Replacements in a nanobody directed at a DUF493 domain-containing protein

The target is a DUF493 domain-containing protein from Desulfovibrionaceae.

Target sequence: MDESINKFKRVLEEHHEWPCEYTFKFIVPSKSLDELKSLLEGIAHSEKDSKTGKYTSVTATVTADCSDFILNFYQKAATIEGLISL

Starting nanobody (VHH), numbered sequentially along the chain: QVQLQESGGGLVQPGGSLRLSCAASGFTNMFGSESWVRQAPGEGREWVSGILRIGGFSDYADSVKGRFTIARDNVKNTLYLLMDSLKSDDTAVYYCAKSDDVTLRATDGDVDSWGQGTQVTVSS

Predicted starting complex, target first:
């Protein structure tokens, strides 16, 4: 059992009423940006490249129906090589 | 495995500002938390502020709310405490703390790694 996931779910439930607008922020190696964009298909987002072009900062806002949606998205994003969730 | 090093402390006049930094090396957990804890001479440790690594969630002790700001640079793996409107009561050694537990108000039992501390002295 992953206690960290359950505790984060409780924090989400304490800070939001459902549905809510939730903002995801990620930093991803530029070579992995296409993979992240596939995960964000249909989701409005903005991108900002780093000075060196090695990383891209991505901000996406969604209407989340429940806390499990948010948790599942973080877990899917975490499979992308070099991605940092913020 | 995680090594923590605080910096940015010093002597400042009341009303002044300081920025504390906590550089981390080594592995960190996505679902963890980071915090600042201070200890004045002869006193116990006092939690100051905490932040979760994801989601943008932070909290502050009532004594510093509105004056201190906790922030994190995830690319540099560095935690900050921006301290404004400093008072003599803020004089303490400030420690950064990292935890794999998802808790904003971490207690000693929740902390996986402590820094060595940086001295902040507020005097006229």
């Amino acid at each position: 059992m992953d206690e960290s996931i359950n505790k984060f779910k409780r924090v989400l439930e304490e800070h939001h009423e459902w549905p809510c607008e939730y903002t995801f922020k990620f930093i991803v190696p530029s070579k992995s940006l296409d993979e992240l964009k596939s995960l964000l298909e249909g989701i409005a987002h903005s991108e900002k490249d780093s000075k060196t072009g090695k990383y891209t900062s991505v901000t996406a806002t969604v209407t989340a129906d429940c806390s499990d949606f948010i948790l599942n998205f973080y877990q899917k994003a975490a499979t992308i090589e070099g991605l940092i969730s913020l | 495995q995680v090594q923590l090093q605080e910096s940015g402390g010093g002597l400042v006049q009341p009303g002044g500002s300081l920025r504390l930094s906590c550089a981390a090396s080594g592995f960190t957990n996505m679902f963890g938390s980071e915090s600042w804890v201070r200890q004045a001479p002869g006193e116990g440790r006092e939690w100051v502020s905490g932040i979760l690594r994801i989601g943008g969630f932070s909290d502050y002790a009532d004594s510093v709310k509105g004056r201190f700001t906790i922030a994190r640079d995830n690319v540099k793996n560095t935690l900050y405490l921006l301290m404004d409107s400093l008072k003599s009561d803020d004089t303490a050694v400030y420690y950064c703390a990292k935890s794999d537990d998802v808790t904003l108000r971490a207690t000693d039992g929740d902390v996986d790694s402590w820094g060595q501390g940086t001295q902040v002295t507020v005097s006229s």

All structures and binding effects described here are predicted by computation, and none has been measured.

Round 1. Replacing V with D at position 102, in the binder's CDR3, ranks worse than the starting design, which remains the baseline. V102 rests against target S4, K7 and F8, whereas the variant cannot be placed reliably on the target. Burying a carboxylate beside the F8 ring probably costs more than the nearby lysine can repay.

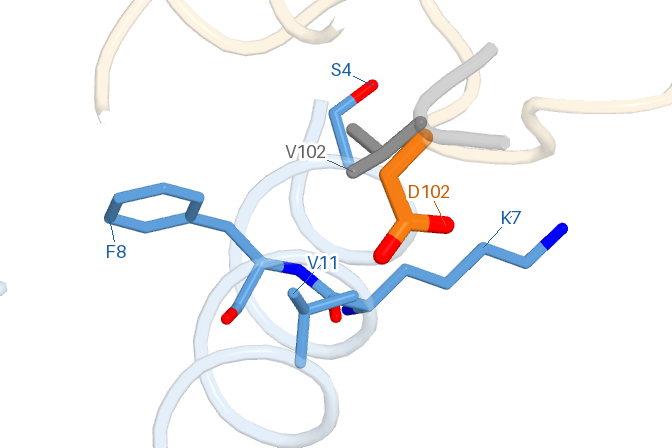
V to D at position 102, with the old side chain in gray, the new one in orange and target S4, K7, F8 and V11 in blue. Only one of the repeated predictions is pictured each time, with dashes for its possible hydrogen bonds; the text follows the consensus of the predictions, so the two can differ.

Round 2. F to A at position 31, in CDR1, is predicted to impair binding. The phenyl ring covers target S4, I5 and F8, and without it no dependable complex emerges. A methyl group is likely too small to cover this stretch of helix.

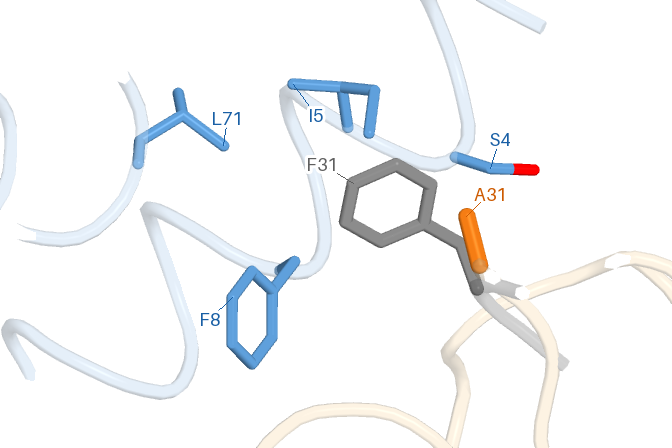
F to A at position 31, beside target S4, I5, F8 and L71.

Round 3. L to W at position 52, in CDR2, underperforms in silico. L52 sits against target F8 and V11, while the tryptophan variant has no well-defined placement. Both side chains are hydrophobic, which suggests that the indole is too bulky for this space.

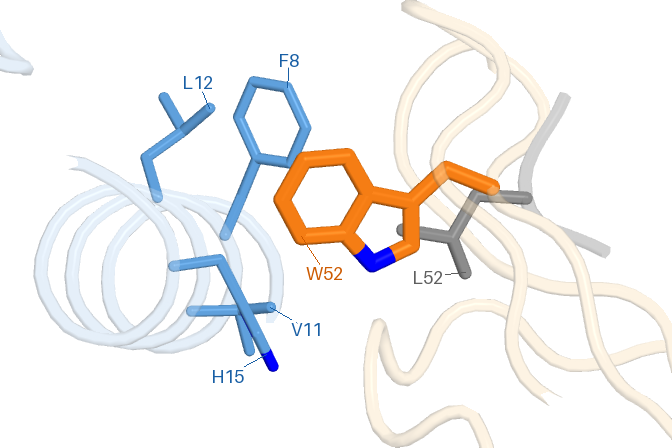
L to W at position 52, near target F8, V11, L12 and H15.

Round 4. Three CDR3 replacements, D to Q at position 101, V to P at position 102 and T to I at position 103, together rank far better and become the baseline. Q101 gives up the aspartate's salt bridge to target K7, but lies along E3, S4 and K7 and hydrogen-bonds to the S4 backbone. P102 keeps the valine's contacts with target S4, K7 and F8, and neither residue at 103 makes a lasting contact. Elsewhere, binder N29 gains a hydrogen bond to target S4, and framework N74 gains one to the backbone of target S85. Wider coverage and a stiffer loop may both help, though this round cannot separate them.

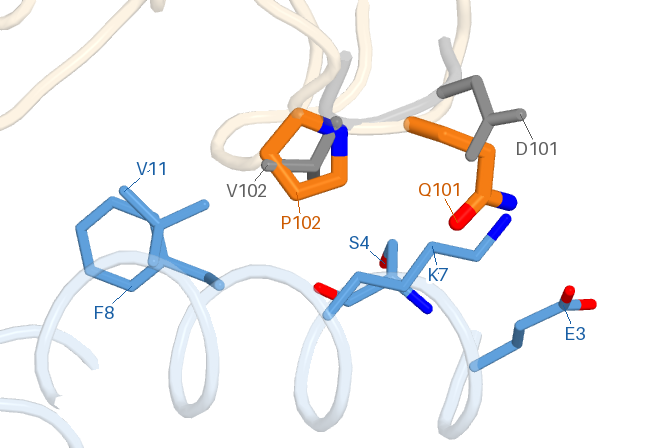
D to Q at position 101 and V to P at position 102, with target E3, S4, K7, F8 and V11.

Round 5. With I to N at position 54, F to V at position 57 and D to L at position 100, computed binding goes down sharply. In the baseline, I54 contacts target F8, Y74, S85 and L86, F57 covers target F8, V11, L12 and H15, and D100 only grazes target S4. The variant yields no credible binding geometry. Loss of nonpolar surface in CDR2 is a plausible cause, but no single replacement can be blamed.

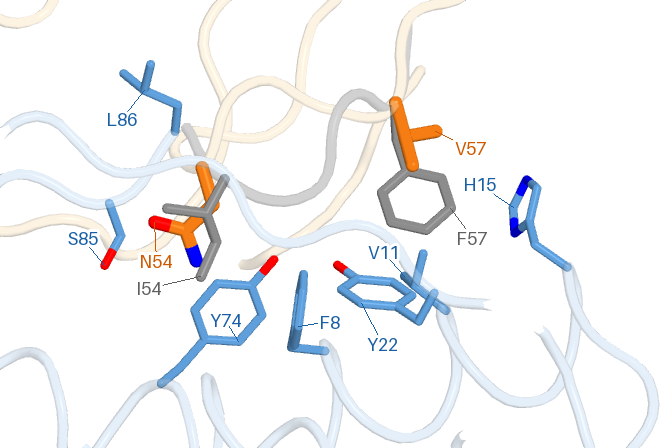
I to N at position 54 and F to V at position 57, laid onto the earlier design's pose near target F8, V11, H15, Y74 and L86.

Round 6. F to W at position 31 outperforms the baseline in silico and is carried forward. Tryptophan retains the phenylalanine's contacts with target S4, I5, F8 and L71 and extends to Q75, so the larger ring seems to span these helical surfaces more fully. Hydrogen bonds around target S4 also rearrange: the binder's D100 backbone gains one, N29 loses its own, and Q101 trades its bond to the S4 backbone for another to the same serine.

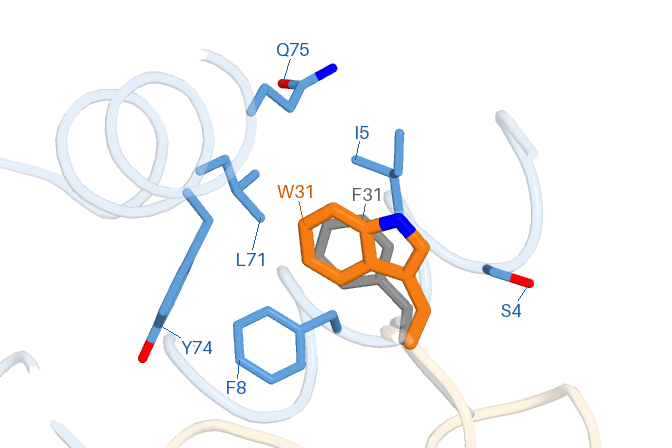
F to W at position 31, among target S4, I5, F8, L71, Y74 and Q75.

Round 7. Q to E at position 101 is predicted to be deleterious. Glutamate forms a salt bridge with target K7 but loses the glutamine's contacts with E3 and S4, including the hydrogen bond. An exposed ion pair is often worth little, and target E3 may repel the added charge.

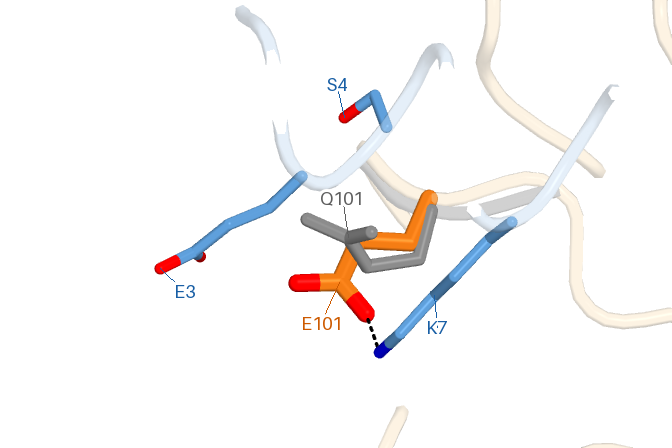
Q to E at position 101, next to target E3, S4 and K7.

Round 8. Computed binding goes up with F to Y at position 57, which joins the baseline. The ring still covers target F8, V11, L12 and H15, and the residue now hydrogen-bonds to target H16. The added hydroxyl appears to find a polar partner at the edge of the hydrophobic patch without disturbing the packing.

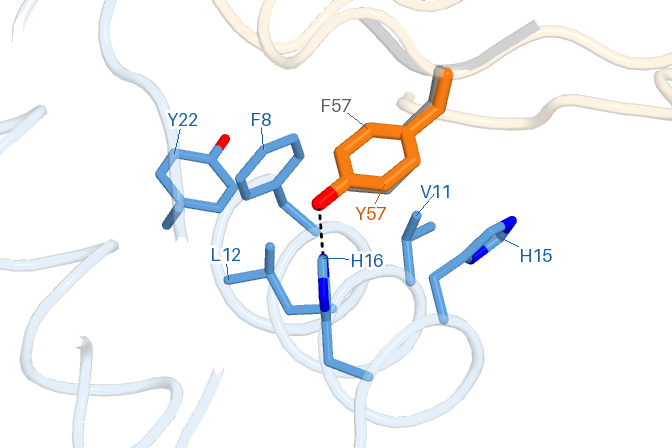
F to Y at position 57, with target F8, V11, L12, H15 and H16.

Round 9. W to V at position 31 ranks far worse. Of the tryptophan's contacts with target S4, I5, F8, L71 and Q75, only a marginal touch on S4 survives. Binder M30 also leaves target A78, and binder N74 and D100 lose their hydrogen bonds, suggesting that the large ring helps seat other parts of the nanobody.

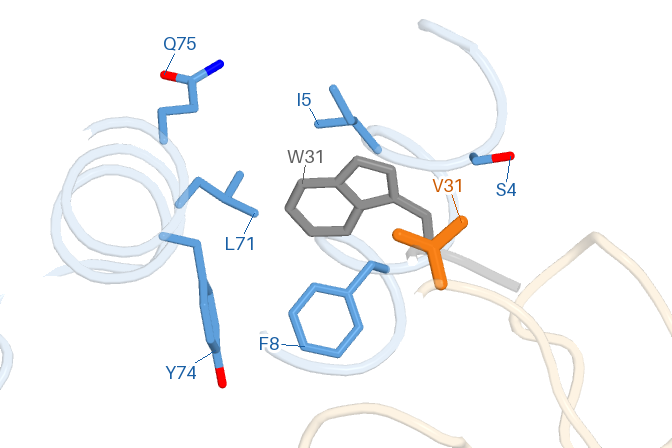
W to V at position 31, facing target S4, I5, F8, L71 and Q75.

Round 10. P to V at position 102, a return to the starting residue, is predicted to impair binding severely. Both residues contact target S4, K7 and F8, yet with valine, binder D100 and Q101 lose their hydrogen bonds to S4 and W31 loses target Q75. Proline restricts the backbone, so its advantage probably lies in shaping CDR3, and it likely accounts for part of the gain in round 4.

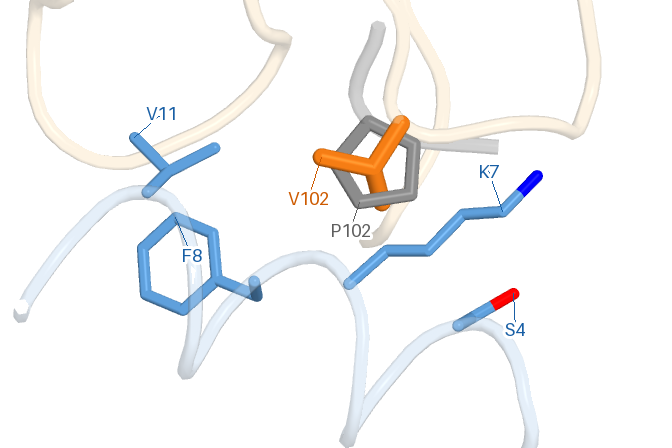
P to V at position 102, beside target S4, K7, F8 and V11.

Round 11. G to P at position 55 underperforms by a wide margin in silico. Glycine forms a main-chain hydrogen bond with the backbone of target L86, whereas proline merely leans on S85 and L86. Binder I54 loses both of those target residues and binder N74 loses L86, although M30 gains target Y74. Proline has no amide hydrogen and few accessible conformations, either of which could prevent the backbone pairing.

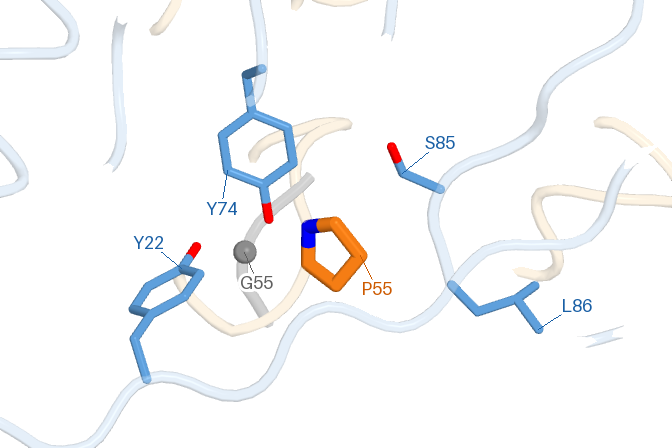
G to P at position 55, near target Y22, Y74, S85 and L86.

Round 12. W to A at position 31 is predicted to be strongly deleterious. Removing the indole that spans target S4, I5, F8, L71 and Q75 leaves no reliably modelled complex. As in rounds 2 and 9, a small aliphatic side chain seems unable to stand in for an aromatic ring.

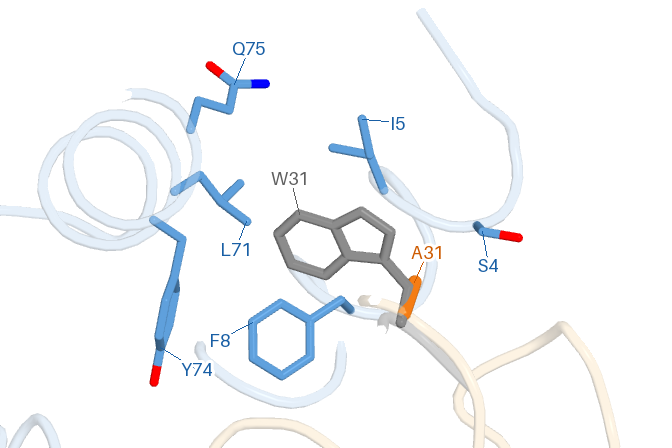
W to A at position 31, with target S4, I5, F8, L71 and Q75.

Round 13. Combining W to F at position 31, D to N at position 100 and P to V at position 102 ranks far worse. F31 falls short of target L71 and Q75, N100 lacks the backbone hydrogen bond to target S4, and V102 keeps the proline's contacts. Binder Q101 and N74 lose hydrogen bonds and Q101 leaves target K7, while M30 picks up target S85. The replacements at 31 and 102 each go in a direction already disfavored singly, so the effect of N100 is unresolved.

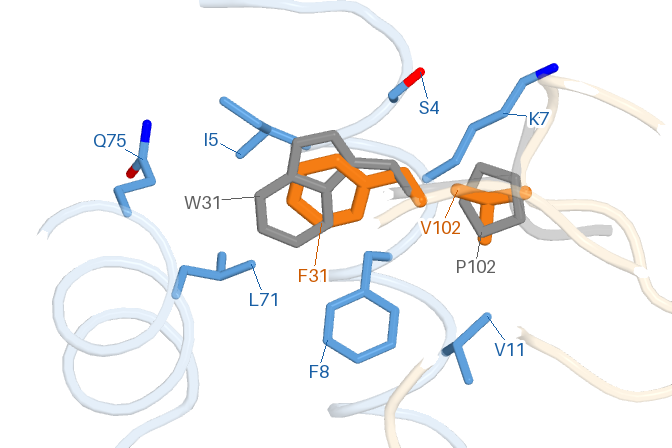
W to F at position 31 and P to V at position 102, with target S4, I5, K7, F8, L71 and Q75.

Round 14. I to P at position 54 sends computed binding down steeply. Proline keeps target F8 and Y74 but trades packing against S85 and L86 for a backbone hydrogen bond to S85, and the nanobody shifts. Binder N29, M30 and G56 gain contacts, but G55 and N74 lose their hydrogen bonds to the target's C-terminal backbone, and Y57 leaves target F8. The new contacts apparently do not make up for the disturbed anchoring.

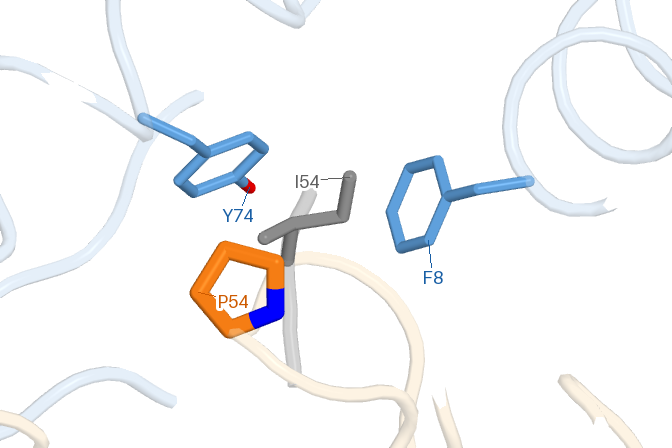
I to P at position 54, with the old binder laid onto the new pose beside target F8 and Y74.

Round 15. Y to M at position 57 underperforms in silico. Methionine retains target V11 and H15 but loses F8, L12 and the hydrogen bond to H16. Binder L52 also parts from target V11, and D100 and Q101 lose their bonds to target S4. A flexible chain presumably covers this surface less well than a flat ring.

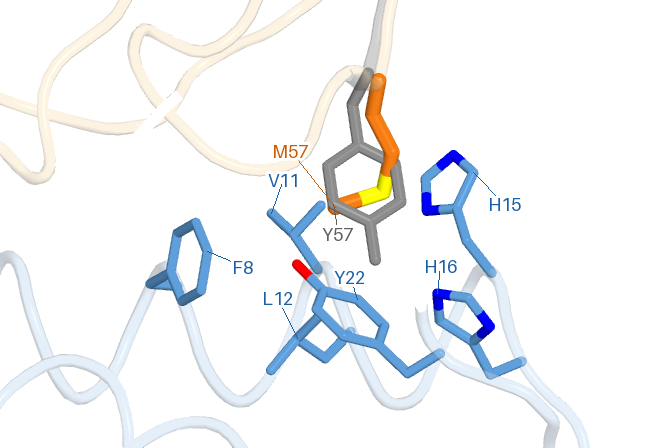
Y to M at position 57, near target F8, V11, L12, H15 and H16.

Round 16. I to R at position 54 is predicted to impair binding greatly. Isoleucine fits among target F8, Y74, S85 and L86, while the arginine variant finds no convincing orientation. A long, charged side chain is probably hard to accommodate in this largely nonpolar site.

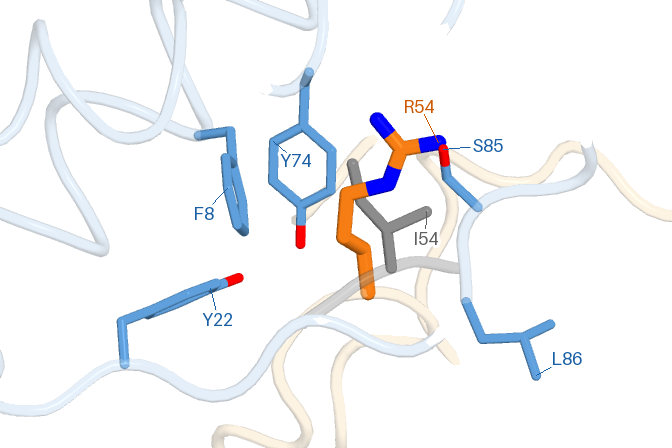
I to R at position 54, among target F8, Y22, Y74, S85 and L86.

Round 17. R to I at position 53, in CDR2, is predicted to be beneficial and enters the baseline. Arginine only skims target S85 and L86, and isoleucine only L86. Binder W31 gains target Y74, but Y57 loses target F8, and D100 and Q101 lose their hydrogen bonds to target S4. These contacts do not clearly explain the gain, although they suggest that those two bonds are dispensable.

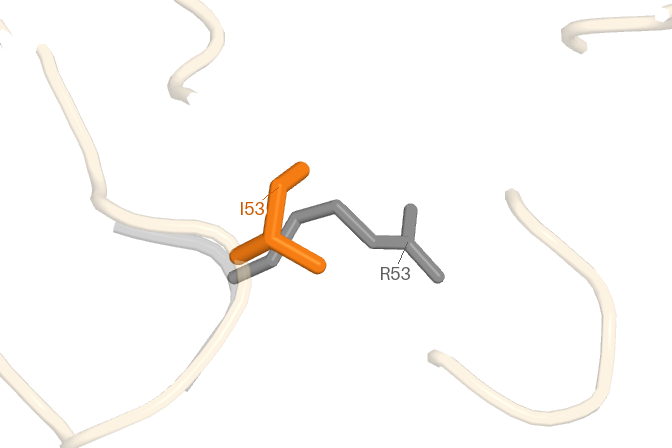
R to I at position 53, with no target residue close enough to be drawn.

Round 18. Q to D at position 101 ranks worse, and the baseline stands. Aspartate forms a salt bridge with target K7 and a hydrogen bond to S4, but gives up the glutamine's packing against E3 and S4. Together with round 7, this suggests that a neutral side chain with broader contact suits the site better than an acid.

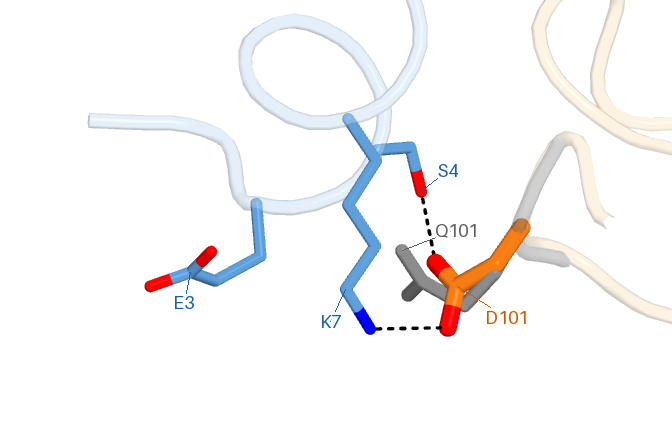
Q to D at position 101, next to target E3, S4 and K7.

The best design is the baseline from round 17, which ranks far better than the start and has a confidently predicted interface. It carries F to W at position 31, R to I at 53, F to Y at 57, D to Q at 101, V to P at 102 and T to I at 103.

Final sequence: QVQLQESGGGLVQPGGSLRLSCAASGFTNMWGSESWVRQAPGEGREWVSGILIIGGYSDYADSVKGRFTIARDNVKNTLYLLMDSLKSDDTAVYYCAKSDQPILRATDGDVDSWGQGTQVTVSS

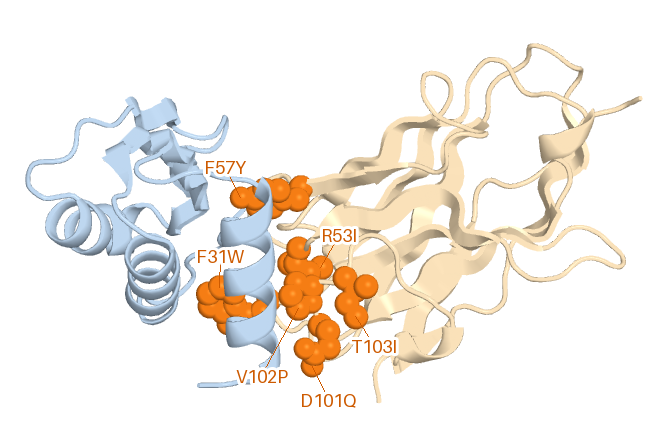
The whole final complex, with the target pale blue, the binder pale orange and the side chains that differ from the start as orange spheres.

The predictions favor a binder that covers the hydrophobic surface around target F8 while pairing with the target's C-terminal backbone. Binder position 31 calls for a large aromatic, with tryptophan the best tried, and position 57 for a tyrosine that covers target V11, L12 and H15 and bonds to H16. Medium-sized aliphatic residues suit positions 52 and 54, while G55 and framework N74 hold the backbone of target L86 and S85. In CDR3, proline is preferred at 102 and neutral glutamine at 101. Isoleucine is favored over arginine at 53 for unclear reasons, and I103 is untested alone. The predictions argue against small residues at 31, tryptophan at 52, arginine or proline at 54, proline at 55, loss of the ring at 57, and acids at 101 or 102, despite the nearby positive charge of target K7.